# Reshaping an antibody against a KTSC domain

The target, a KTSC domain-containing protein from Aphanizomenonaceae: MQLIGYDADSQILQVEFQSGEVYQYFDVEAETWEDFHSADSIGEFSNQQIKGNYECDCIDNIYDEDY

The starting antibody Fv: VH: QVQLQESGPGLVKPSETLSLTCTVSGGSIDLSSSSWGWIRQPPGKGLEWIGSIYYGGRTDYNPSLKSRVTISVDTSKNQFSLKMNSMTAADTAVYYCAREFNPNPKFVWIGFFIPFEYWGQGTLVTVSS VL: QSALTQPPSVSGAPGQRVAISCTGSSAYTNSNLNVHWYQQLPRTAPKLLIYGNNRRPSGVPDRFSGSQSGTSASLVITGLQPEDEADYFCQSFLFSEDAVVFGTGTKVTVL

Predicted structure:
Amino acid sequence: MQLIGYDADSQILQVEFQSGEVYQYFDVEAETWEDFHSADSIGEFSNQQIKGNYECDCIDNIYDEDY
Amino acid sequence: QVQLQESGPGLVKPSETLSLTCTVSGGSIDLSSSSWGWIRQPPGKGLEWIGSIYYGGRTDYNPSLKSRVTISVDTSKNQFSLKMNSMTAADTAVYYCAREFNPNPKFVWIGFFIPFEYWGQGTLVTVSS
Amino acid sequence: QSALTQPPSVSGAPGQRVAISCTGSSAYTNSNLNVHWYQQLPRTAPKLLIYGNNRRPSGVPDRFSGSQSGTSASLVITGLQPEDEADYFCQSFLFSEDAVVFGTGTKVTVL
């Protein structure tokens, strides 16, 4: 896992994986984000707490131009 | 435009602790929106990442240096700092501070693969008796 | 541990094309290497040149381009100019050690 990002307004979590794939996870509460970025193992947290627990989409990249 | 400037001693004795400060102008340090790092370059050699400080005060360090490095932020002075213990001649280098690029400003980011957008001019630190 | 390997030097005459490779091991990716590129003019700090393999920041001329194939990435300079004489570094992430890694560096000489 190379990069994680969060937008509290939309409750979207973005994760860039080592494959270069980027996923958006929807309806991720701010509390979960606080737990995620402070976790001892971001990869383990992602596997246990994020994957399979939220609706998600695969997107092209993190360099979105919609500001 | 954001500008960064390193300050600290140019000469450090072996085994002593290096303390460097990066002063930011033309913008403010806000870990909720941006991340900050330290990189060094031995004279005539390549670049080595030392560490970064991210959202929530999370720090990540180069594993080869982690045991002796601390990065911290003082938002009241608009500065962030590097402390490196147990300096040796191998630590002689130009030290740069830098701000990490935010790929999408709607998001706050933590990660190891964020490019360094703005760099300080660098400061030479020599470790010598 | 493992370096992002770049050729130590490349050279070209003004107007020519030069290419700089950046090669990583599987420790950087199983499929596609992701890199950033920096230009370091003599006695100056590095400057971000290309990010996300092929994206140019504002103000970077379009004669600089980046690409990636497998475990290798490339920076290409077309229409080489005297001011392009500099050191060039790629940057990636070594996920086995959770470390940001810069490439070994390439000196571009304009003849």

Binder residues carry H: for the heavy chain or L: for the light, numbered sequentially along each chain; target residues have no prefix. All structures and binding outcomes here were predicted from models, not measured.

The site combined a strand, a helical patch and several loops. CDR-H3 lay along the target's Q2 to D7 stretch, making backbone hydrogen bonds with Q2, I4 and Y6. CDR-H2 met the helical residues W33, E34 and H37, while both chains touched the loop residue Y63. Each trial altered the template, meaning the best design up to that point.

## Trial 1: L:31

Binding was evaluated for S to F at position L:31, which hurt it in the prediction. The CDR-L1 serine had only grazed S19. The variant could not be placed confidently, so whether the ring crowded that loop remained unclear. The template stayed.

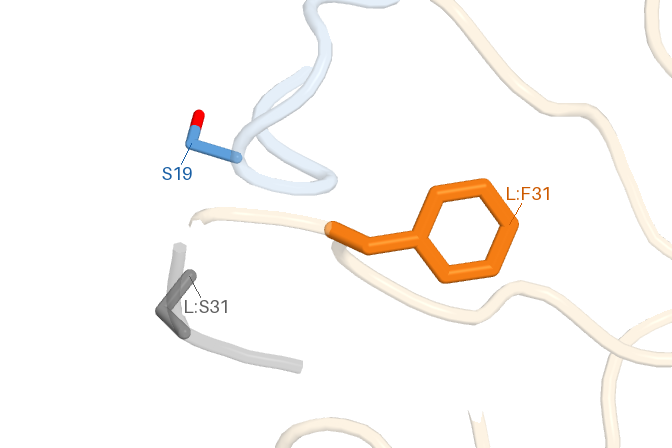
S to F at L:31 near S19, overlaid on the earlier pose, with old side chains gray, new ones orange and target residues blue. Each close-up shows one of several predicted models, with close polar atoms joined by dashes; some don't hold up in repeat predictions, and the text doesn't count them.

## Trial 2: H:107 and H:113

With F to K at position H:107 and F to Y at position H:113, one would expect far weaker binding. H:F107 had rested on G5, Y6, D7, I12 and Q14, and H:F113 on Q2. No reliable pose emerged. Lysine may have covered that broad patch poorly, but the swaps were not separated. Both were dropped.

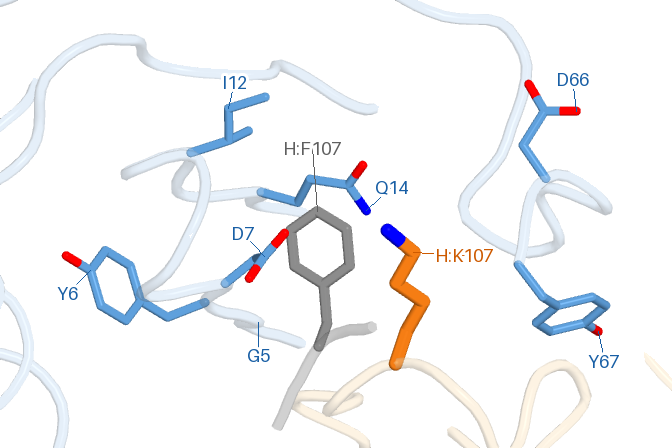
F to K at H:107 near Y6, D7 and I12, overlaid on the earlier pose.

## Trial 3: H:107

Introduced alone, F to E at position H:107 was a large predicted setback. The model gave no trustworthy arrangement. Glutamate removed the ring and would have brought negative charge near D7. Since the lysine variant also suffered, lost nonpolar packing seemed the simpler explanation. Phenylalanine stayed.

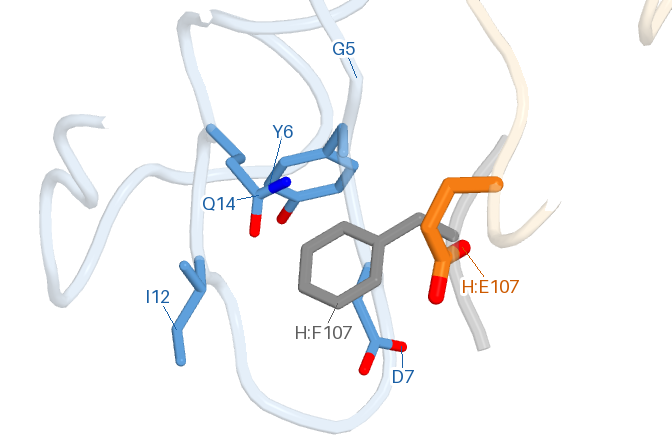
F to E at H:107 beside Y6, D7, I12 and Q14.

## Trial 4: H:108

The swap V to I at position H:108 hurt predicted binding. Isoleucine kept the backbone hydrogen bond to Y6 and the contact with W33, but no longer packed against Y6. Perhaps the extra carbon fitted awkwardly between these aromatics. Valine was retained.

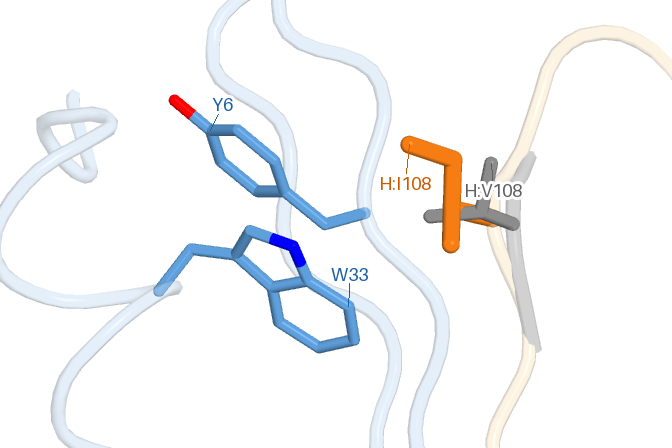
V to I at H:108 with Y6 and W33.

## Trial 5: L:51 and L:55

A variant with Y to T at position L:51 and R to T at position L:55 was expected to bind far more weakly. Both original residues had leaned on Y63, and the arginine had hydrogen-bonded to N61. Short threonines probably could not reach as far, although the pose was too uncertain to tell. Neither was kept.

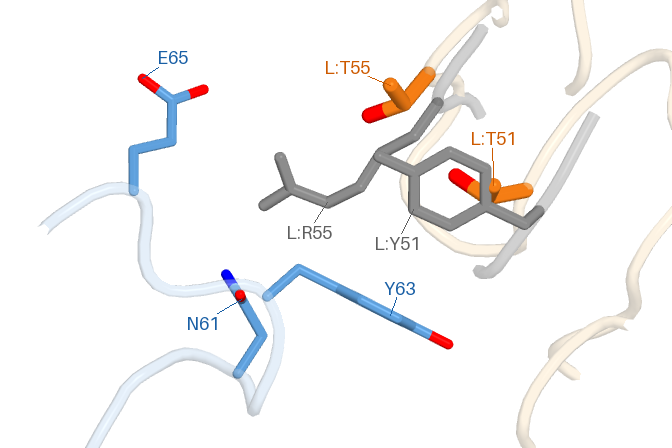
The threonine swaps at L:51 and L:55 near N61 and Y63, overlaid on the earlier pose.

## Trial 6: H:58, H:103 and L:34

Together, R to L at position H:58, P to V at position H:103 and N to M at position L:34 were a major computed setback. H:R58 had hydrogen-bonded to the H37 and A39 backbone, which a leucine side chain cannot do. H:P103 had packed against I62 and Y63, while L:N34 had only brushed the target. No dependable pose apportioned the loss, and the template stood.

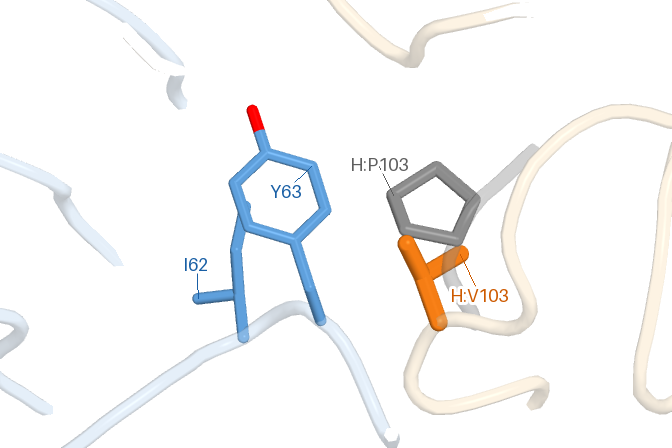
P to V at H:103 beside I62 and Y63.

## Trial 7: H:104

Modelled binding suffered with N to T at position H:104. The asparagine had made only glancing contact with I62 and Y67, and the variant's placement was uncertain, so contacts did not explain the result. Asparagine remained.

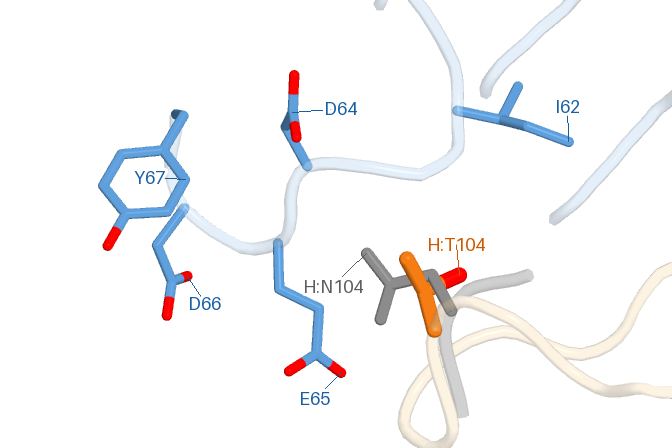
N to T at H:104 near I62 and Y67.

## Trial 8: H:55, H:112 and L:51

Combining Y to S at position H:55, F to Y at position H:112 and Y to K at position L:51, one would expect much weaker binding. H:Y55 had packed on W33 and H37 and hydrogen-bonded to E34, H:F112 had paired with the Q2 backbone, and L:Y51 had touched Y63. Losing aromatic packing in two regions was a plausible cause, though no credible pose resulted. All were discarded.

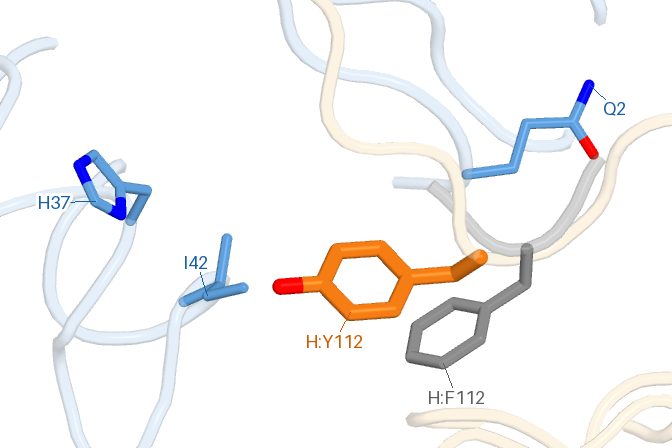
F to Y at H:112 with Q2, H37 and I42.

## Trial 9: L:52

In CDR-L2, G to E at position L:52 was a predicted improvement. Glycine had scarcely reached Y63, whereas glutamate packed against it and made a hydrogen bond. That apparently outweighed the like charge of nearby E16. Elsewhere, L:N34 gained a hydrogen bond to the Q18 backbone, L:R55 shifted its packing from Y63 to N61, and H:V108 lost its packing on Y6. This became the template.

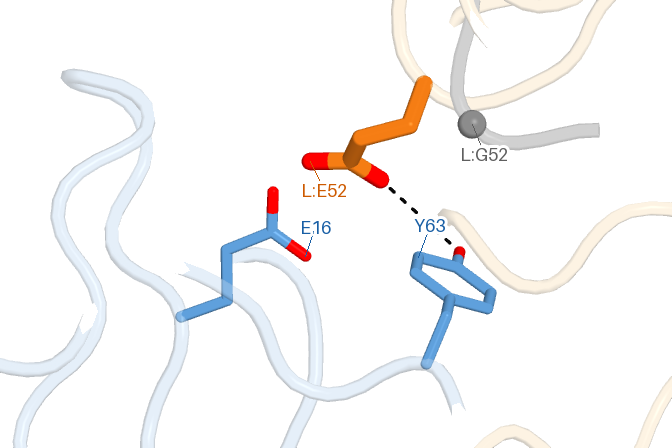
G to E at L:52 with E16 and Y63.

## Trial 10: H:109 and H:110

Pairing W to Y at position H:109 with I to V at position H:110 helped predicted binding. Tyrosine kept the contacts with L3 and G5, gave up I4 and I62, and hydrogen-bonded to Q14. Valine held the I4 backbone bond and H37 contact but lost packing on I4. Smaller side chains may have seated the loop better, though neither swap could be credited alone. Both were carried forward.

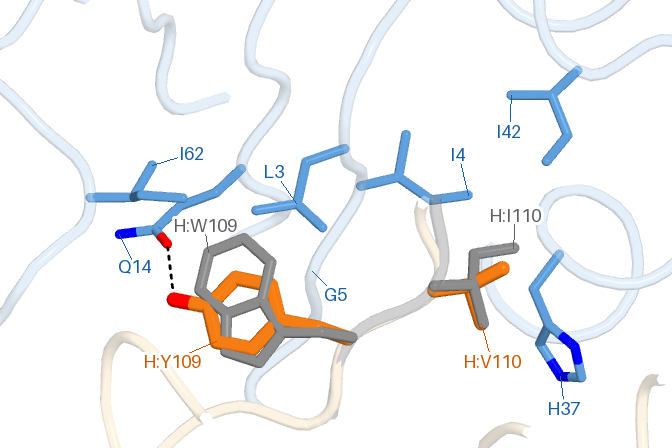
W to Y at H:109 and I to V at H:110 with L3, I4, G5, Q14 and H37.

## Trial 11: H:110, L:52 and L:55

With V to I at position H:110, E to D at position L:52 and R to K at position L:55, weaker binding was expected. Isoleucine added contact with W33, and lysine packed on Y63 instead of N61. The shorter aspartate lost the hydrogen bond to Y63 while remaining near E16, possibly keeping the repulsion without its compensation. The template was unchanged.

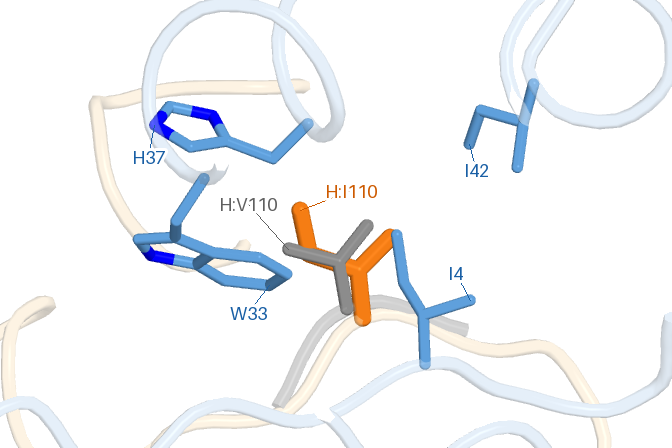
V to I at H:110 with I4, W33 and H37.

## Trial 12: L:51

The framework swap Y to R at position L:51 was a computed setback. Arginine still packed against Y63, so the contacts offered little explanation, though a rigid ring may suit that partner better than a flexible chain. Tyrosine stayed.

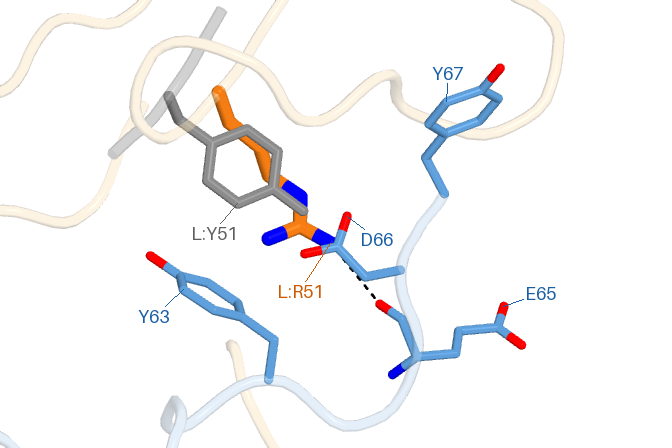
Y to R at L:51 near Y63 and E65.

## Trial 13: H:112

Binding was evaluated for F to P at position H:112, which helped it in the model. The backbone hydrogen bond to Q2 disappeared, and proline packed on M1. H:F113 moved from Q2 to L3 and E16, and H:Y109 reached I62. Proline restricts the backbone, so it may have favored a better-fitting turn. The swap joined the template.

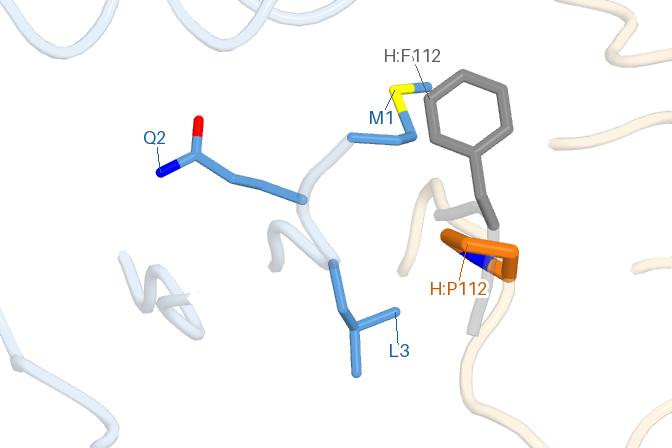
F to P at H:112 beside M1, Q2 and L3.

## Trial 14: H:110

One would expect V to T at position H:110 to weaken binding. In this template, valine packed on I4 and W33. Threonine kept the I4 packing and backbone bond but lost W33. The two are similar in shape, so the hydroxyl probably suited this nonpolar spot less well than a methyl. Valine remained.

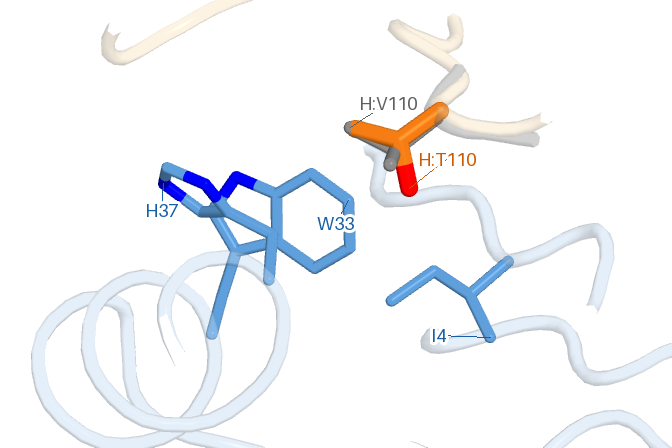
V to T at H:110 with I4, W33 and H37.

## Trial 15: H:106, H:107 and H:112

Introduced together, K to T at position H:106, F to N at position H:107 and P to R at position H:112 were a severe predicted setback, leaving no reliable pose. H:K106 had merely skimmed Y6 and D7, while H:P112 had packed on M1. Removing the H:F107 ring was again a likely contributor, though not isolated here. None was kept.

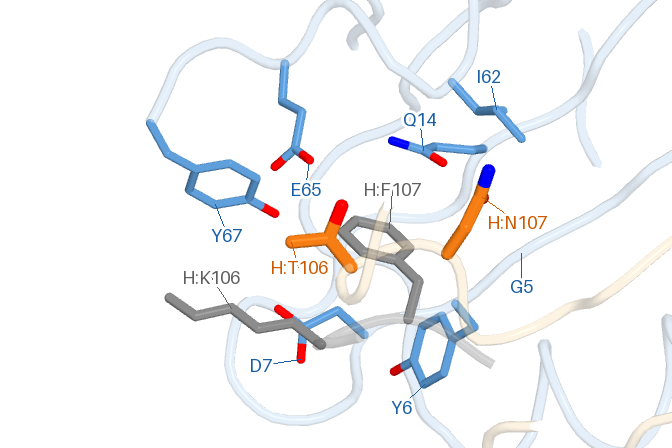
K to T at H:106 and F to N at H:107 near Y6 and D7, overlaid on the earlier pose.

## Trial 16: H:109, H:112 and L:55

The combination of Y to V at position H:109, P to Y at position H:112 and R to M at position L:55 badly hurt predicted binding. The originals had covered L3, G5, Q14, I62, M1 and Y63. Valine may have been too small to replace the ring, but the doubtful pose left the cause open. The template held.

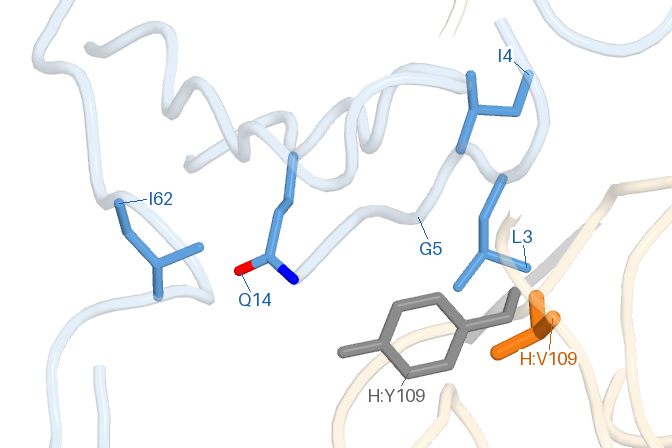
Y to V at H:109 with L3, G5, Q14 and I62.

## Trial 17: H:113, L:52 and L:95

With F to G at position H:113, E to G at position L:52 and F to Y at position L:95, one would expect tighter binding. In CDR-L3, L:F95 had packed only on Q18, while tyrosine also reached F17 and E16, hydrogen-bonding to the latter. H:G113 gave up L3 and E16, and L:G52, the starting residue, barely met Y63. Removing the heavy-chain ring may have opened E16 to the tyrosine, but the swaps shared the credit. All were adopted.

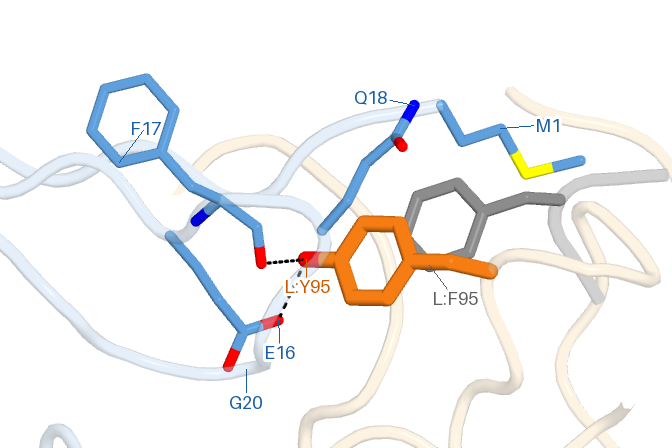
F to Y at L:95 with E16, F17 and Q18.

## Trial 18: H:109

Y to F at position H:109 was a roughly neutral change for predicted binding. Phenylalanine kept L3 and G5 but lost the I62 contact and the Q14 hydrogen bond, while H:F101 gained packing on Y63. The ring therefore seemed more important than its hydroxyl. The template kept tyrosine.

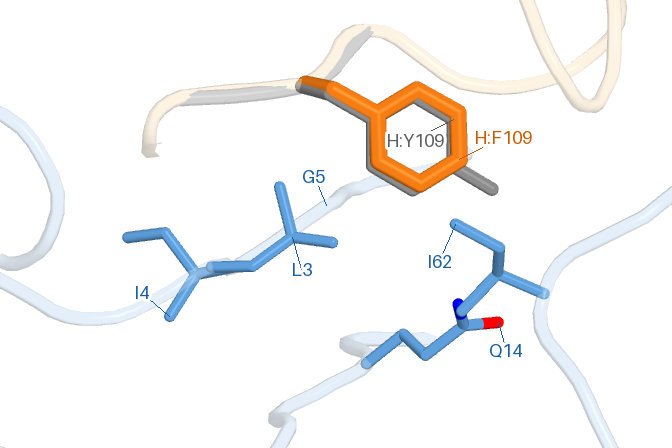
Y to F at H:109 with L3, G5, Q14 and I62.

## The final design

The best design came from trial 17: VH: QVQLQESGPGLVKPSETLSLTCTVSGGSIDLSSSSWGWIRQPPGKGLEWIGSIYYGGRTDYNPSLKSRVTISVDTSKNQFSLKMNSMTAADTAVYYCAREFNPNPKFVYVGPGIPFEYWGQGTLVTVSS VL: QSALTQPPSVSGAPGQRVAISCTGSSAYTNSNLNVHWYQQLPRTAPKLLIYGNNRRPSGVPDRFSGSQSGTSASLVITGLQPEDEADYFCQSFLYSEDAVVFGTGTKVTVL

It differed from the start at H:Y109, H:V110, H:P112, H:G113 and L:Y95. It was predicted to bind far better, with a confidently modelled interface.

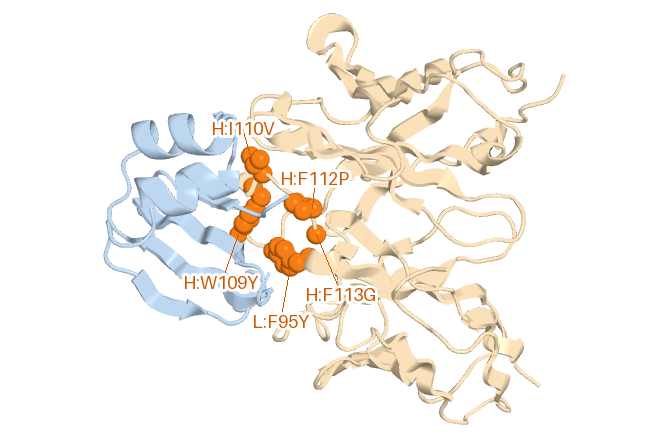
The final complex, with the target pale blue, the binder pale orange and side chains changed from the start as orange spheres.

## What this target wants

The predictions favored a CDR-H3 paired with the backbone of I4 and Y6, with aromatic rings at H:107 and H:109 and compact valines at H:108 and H:110. Proline at H:112 suited the target's N-terminus. Tyrosine at L:95 bonded to E16, though it was tested only alongside glycines at H:113 and L:52.

Around that core, the models favored keeping H:Y55 and H:R58 on the helical patch, and H:P103, H:N104, L:Y51 and L:R55 along the loop containing Y63, although much of that evidence came from combined swaps. They argued against charged or polar replacements for H:F107, isoleucine at H:108, threonine at H:110, arginine at L:51 and phenylalanine at L:31.